# An antibody Fv against a DUF3006 domain-containing protein

The site on this Tissierellales DUF3006 domain-containing protein posed a mixed chemical problem. Its helices offered nonpolar side chains to bury, while nearby strands and a loop carried charges that needed water or polar partners.

Target sequence: MIGIIDRIEENIAMIEIDGEMVPTEIHKLPKGVKEGDVLEEKNGKFKILPKKTKERKKYMDNLFKELSGQRDK

Starting Fv: VH: EVQLVESGGGLVQPGGSLRLSCAASGFTVSDYVMTWVRQAPGKGLEWVSYIMGDDGSTYYADSVKGRFTISRDNSKNTLYLQMNSLRAEDTAVYYCARTSFYGNGILPMVWGQGTLVTVSS VL: DIQMTQSPSSLSASVGDRVTITCQASQDISTSLNWYQQKPGKAPKLLIYDASTLRTGVPSRFSGSGSGTDFTFTISSLQPEDIATYYCQQTLRASLTFGQGTKVEIK

Numbering runs sequentially along each chain. All structures and binding effects here were predicted, not measured. Each step was compared with the baseline, the best design up to that point.

## Step 1: heavy Met52Tyr, Phe101Ile and Gly103Val

This trio came out ahead in the prediction and became the baseline. Heavy residue 52 shifted from target Phe64 to Leu67. Heavy Ile101 kept the backbone hydrogen bond to target Arg56 and the packing against Met60 and Leu63, exchanging Phe64 for Tyr59. Heavy Val103 reached target Val38 and Glu55, where glycine had offered almost nothing. Added nonpolar packing plausibly helped, though no substitution was isolated.

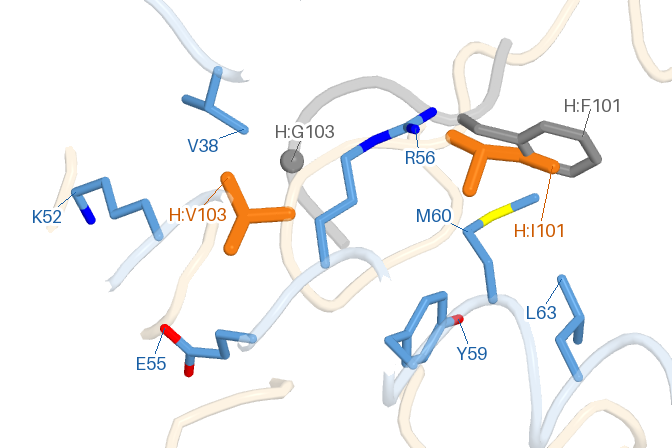
Heavy Phe101Ile and Gly103Val near target Val38, Glu55 and Tyr59, with old side chains gray, new ones orange and target residues blue. Only one of the repeated predictions is pictured each time, with dashes for its possible hydrogen bonds; the text follows the consensus of the predictions, so the two can differ.

## Step 2: heavy Tyr59Arg and Asn104Asp, light Leu92Gly

A large predicted loss followed, with no reliable pose from which to read new contacts. Heavy Tyr59 had rested on target Leu67 and Gln70, while heavy Asn104 and, marginally, light Leu92 met target Tyr59. Introducing charges against these uncharged surfaces may have been costly.

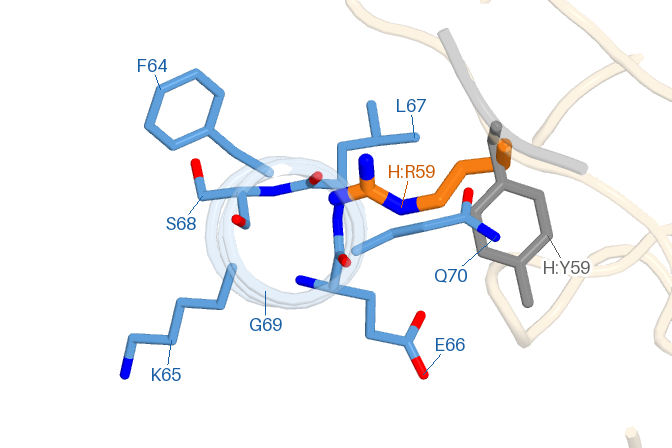
Heavy Tyr59Arg, overlaid on the earlier pose, near target Leu67 and Gln70.

## Step 3: heavy Tyr102Phe

This substitution was predicted to be tolerated, without displacing the baseline. Phenylalanine still packed against target Ile2 and Ile4 but gave up the hydrogen bond to the Ile2 backbone, suggesting that the hydroxyl was dispensable.

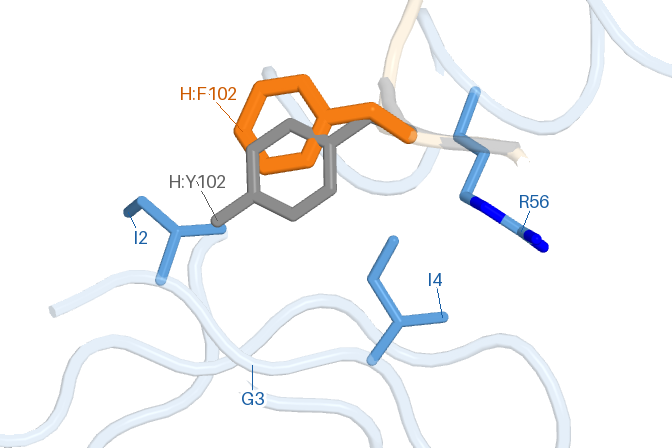
Heavy Tyr102Phe beside target Ile2 and Ile4.

## Step 4: heavy Tyr32Met, Asp55Val and Ile101Phe

The variant was predicted to bind far more weakly, and its placement was uncertain. It removed heavy Tyr32's ring from target Met21 and the charge that paired heavy Asp55 with target Arg71. Phenylalanine had occupied heavy 101 at the start, so its return was not an obvious explanation.

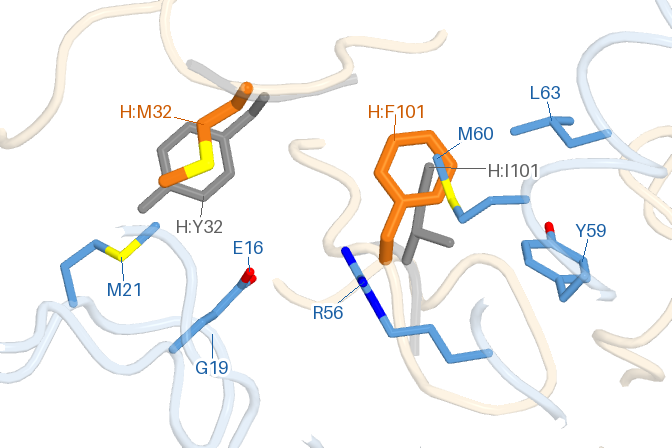
Heavy Ile101Phe and Tyr32Met with target Met21, Met60 and Leu63.

## Step 5: heavy Tyr59Thr, Tyr102Trp and Gly105Leu

These substitutions were expected to hurt severely. No dependable complex emerged, but threonine offered less surface for target Leu67, while heavy Trp102 and Leu105 might have crowded the region around target Ile2, Ile4 and Tyr59.

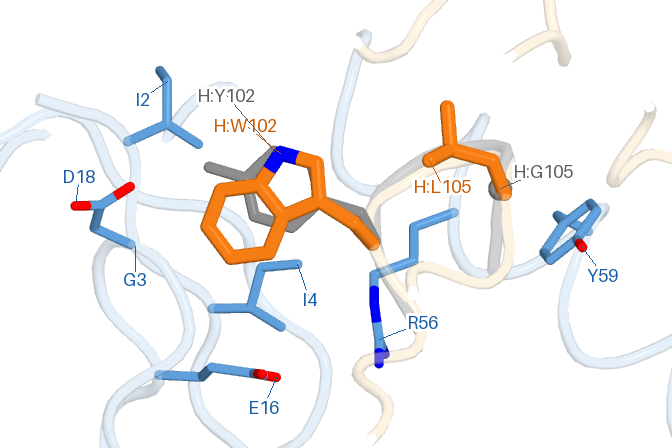
Heavy Tyr102Trp and Gly105Leu near target Ile2, Ile4 and Tyr59.

## Step 6: heavy Arg98Ser, Asn104Asp and Gly105Ser

This design came out far behind in the prediction, its pose unresolved. Heavy Arg98 had formed a salt bridge with target Glu20 and a hydrogen bond to the Gly19 backbone. Serine lacked its charge and reach, although the two changes near target Tyr59 could also have contributed.

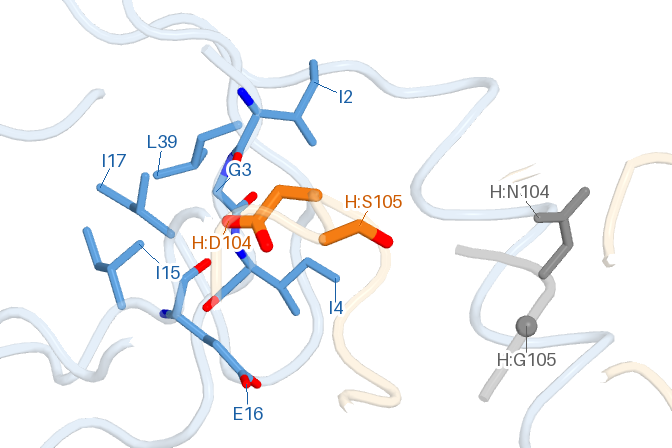
Heavy Asn104Asp and Gly105Ser, overlaid on the earlier pose, with target Ile2, Ile4 and Glu16.

## Step 7: heavy Tyr50Leu and Tyr102Asp, light Leu92Ser

The combination was predicted to be very damaging and could not be placed reliably. Heavy Tyr50 and light Leu92 had made little target contact. Aspartate at heavy 102 replaced a ring lying on target Ile2 and Ile4 with a charge, probably a poor match for those hydrocarbons.

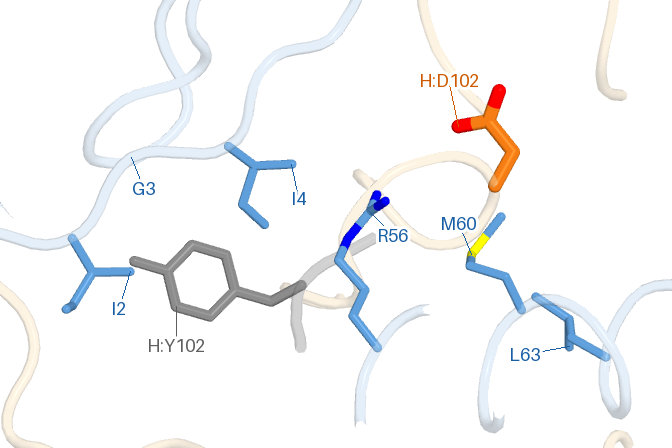
Heavy Tyr102Asp, overlaid on the earlier pose, beside target Ile2 and Ile4.

## Step 8: heavy Tyr50Ser, Ser100Trp and Gly105Ser

Predicted binding became much weaker, and the docking was doubtful. Of the three original residues, only heavy Ser100 had made a firm contact, a hydrogen bond to target Glu16. Tryptophan may have been too bulky there.

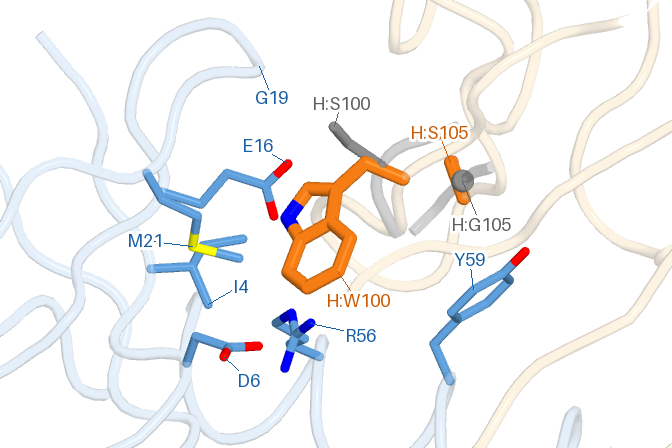
Heavy Ser100Trp and Gly105Ser, overlaid on the earlier pose, near target Glu16 and Tyr59.

## Step 9: heavy Ser57Tyr, Ile101Phe and Asn104Ser

The result was a steep predicted loss, without a trustworthy structure. Heavy Ser57 had only grazed target Arg71, while heavy Ile101 and Asn104 both lay against target Tyr59. Reshaping both neighbors may have spoiled that fit.

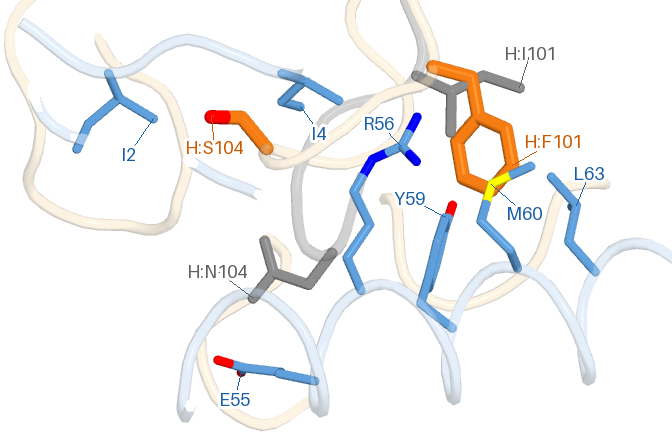
Heavy Ile101Phe and Asn104Ser, overlaid on the earlier pose, around target Tyr59, Met60 and Leu63.

## Step 10: heavy Ile101Trp, Val103Leu and Asn104Asp

These changes were predicted to be highly damaging, leaving the binding geometry unclear. They enlarged two heavy-chain residues already packed against the target, one on Tyr59, Met60 and Leu63, the other on Val38 and Glu55. Crowding or the added charge could have been responsible.

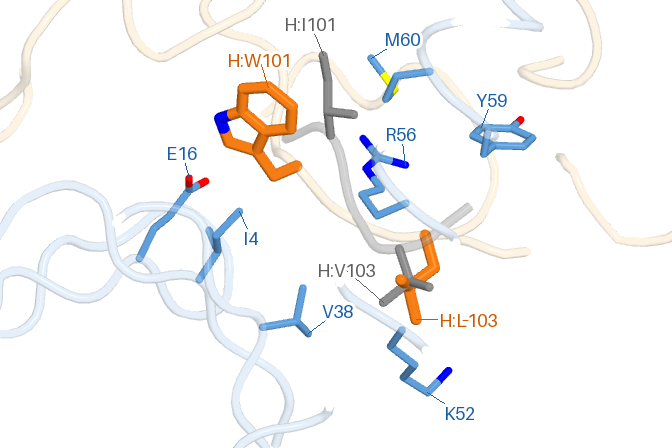
Heavy Ile101Trp and Val103Leu near target Val38, Tyr59 and Met60.

## Step 11: heavy Tyr50Ile and Ile101Met, light Arg93Lys

This set fell far behind in the prediction and gave no convincing pose. Methionine kept heavy 101 nonpolar, and lysine kept light 93 positive where arginine had met target Glu66. Heavy Tyr50 had no steady target contact, so the contacts did not explain the loss.

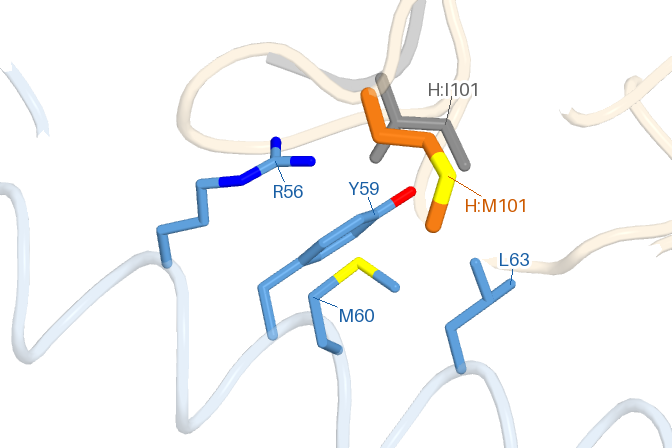
Heavy Ile101Met beside target Tyr59, Met60 and Leu63.

## Step 12: heavy Tyr50Arg, Tyr59Phe and Ile101Met

The modelled effect was a large loss, with no settled orientation. Heavy Phe59 retained a ring for target Leu67, and heavy Met101 remained nonpolar. Every replacement of heavy Tyr50 had accompanied a predicted loss, hinting at a structural role, but none was tested alone.

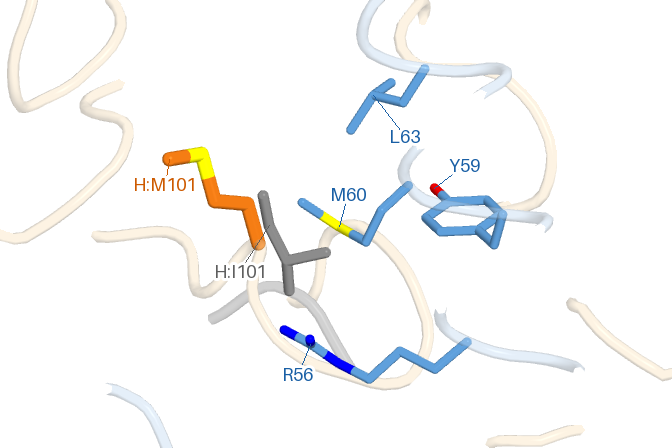
Heavy Ile101Met, overlaid on the earlier pose, with target Arg56, Met60 and Leu63.

## Step 13: heavy Ser57Leu, Arg98Trp and Ile101Thr

Together these were expected to hurt badly, and the complex was poorly defined. Heavy Trp98 could not supply the salt bridge to target Glu20, and heavy Thr101 brought a hydroxyl toward target Met60 and Leu63. Either mismatch might have mattered.

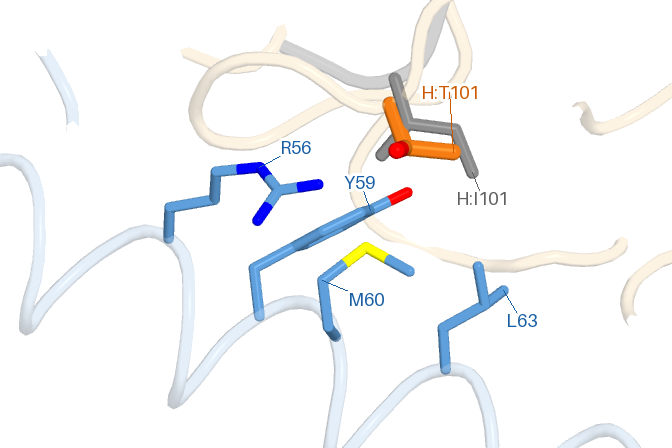
Heavy Ile101Thr near target Tyr59, Met60 and Leu63.

## Step 14: heavy Tyr52Trp

This variant was predicted to bind more tightly and became the baseline. Tyrosine had packed only against target Leu67, whereas tryptophan also reached Met60, Leu63 and Phe64. Its indole plausibly suited this nonpolar helix face, although light Tyr49 and Thr56 also gained hydrogen bonds to target Asp18.

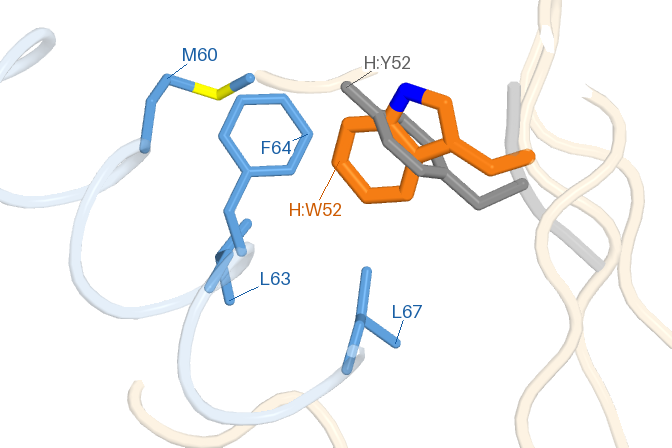
Heavy Tyr52Trp against target Met60, Leu63, Phe64 and Leu67.

## Step 15: heavy Gly53Arg, Ser100Thr and Met109Phe

The combination was predicted to be advantageous and was carried forward. Heavy Arg53 formed a salt bridge with target Asp6 where glycine had no steady contact, despite approaching the like charge of Arg7. Heavy Thr100 kept the hydrogen bond to target Glu16 and added packing, while heavy Phe109 covered target Asp18 and Gly19 as methionine had. Their individual contributions remained unknown.

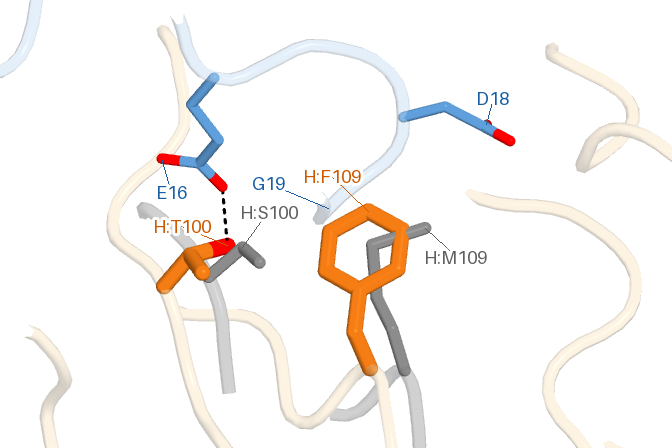
Heavy Met109Phe and Ser100Thr beside target Glu16, Asp18 and Gly19.

## Step 16: heavy Tyr59Arg and Thr100Glu, light Leu92Phe

Much weaker binding was predicted, with no credible pose. Heavy Glu100 probably repelled target Glu16, threonine's former hydrogen-bond partner. Heavy 59 also lost its ring beside target Leu67, and light 92 grew where leucine already packed against target Tyr59.

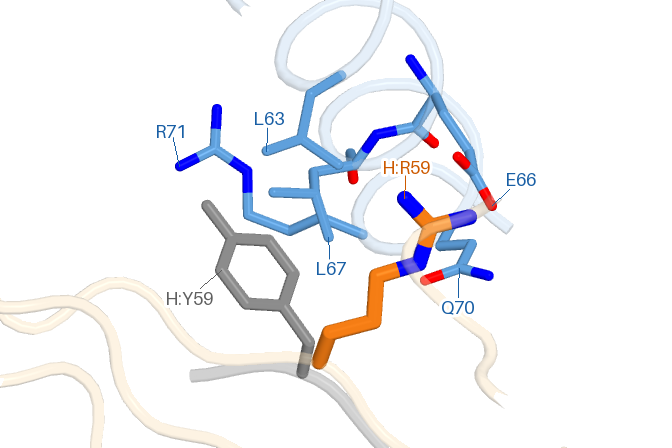
Heavy Tyr59Arg, overlaid on the earlier pose, near target Leu67, Gln70 and Arg71.

## Step 17: heavy Trp52Phe

This change came out about level in the prediction, so tryptophan stayed. Phenylalanine retained target Leu67 but lost Leu63 and Phe64, while heavy Tyr102 regained target Ile4. Broad helix coverage therefore seemed unnecessary in this background, and could not fully explain tryptophan's earlier predicted gain.

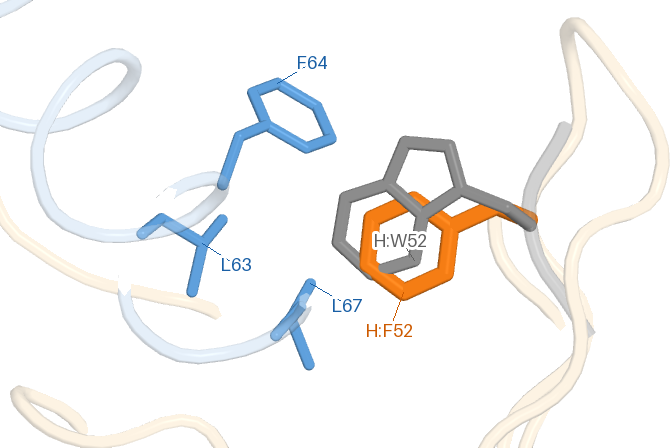
Heavy Trp52Phe beside target Leu63, Phe64 and Leu67.

## The resulting design

The best design came from step 15 and was far ahead of the start in the prediction, with a confidently modelled interface. It carried heavy Met52Trp, Gly53Arg, Ser100Thr, Phe101Ile, Gly103Val and Met109Phe, with the light chain unchanged.

Final Fv: VH: EVQLVESGGGLVQPGGSLRLSCAASGFTVSDYVMTWVRQAPGKGLEWVSYIWRDDGSTYYADSVKGRFTISRDNSKNTLYLQMNSLRAEDTAVYYCARTTIYVNGILPFVWGQGTLVTVSS VL: DIQMTQSPSSLSASVGDRVTITCQASQDISTSLNWYQQKPGKAPKLLIYDASTLRTGVPSRFSGSGSGTDFTFTISSLQPEDIATYYCQQTLRASLTFGQGTKVEIK

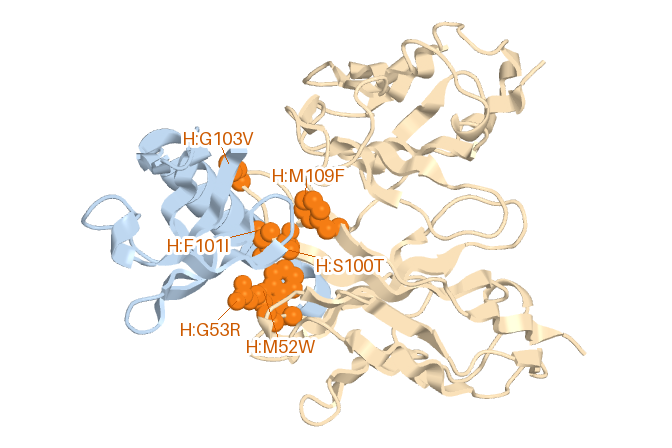
The final complex, with the target pale blue, the binder pale orange and side chains differing from the start as orange spheres.

## What the predictions favor at this site

The predictions favored nonpolar cover for target Tyr59, Met60, Leu63, Phe64 and Leu67, supplied by tryptophan or phenylalanine at heavy 52, tyrosine at heavy 59, isoleucine at heavy 101 and leucine at light 92. Target Ile2 accepted tyrosine or phenylalanine at heavy 102, and heavy Val103 covered target Val38.

On the polar side, the favored design paired heavy Arg98 with target Glu20, heavy Arg53 with target Asp6, and heavy Asp31 with target Arg7. A small hydroxyl residue at heavy 100 served target Glu16, while light Tyr49 and Thr56 hydrogen-bonded to target Asp18.

The predictions disfavored combinations that put acid at heavy 100, 102 or 104, placed tryptophan at heavy 100 to 102, or replaced heavy Tyr50, Tyr59, Arg98 or Gly105. Because every large predicted loss involved several substitutions, these remained cautions rather than rules for single positions.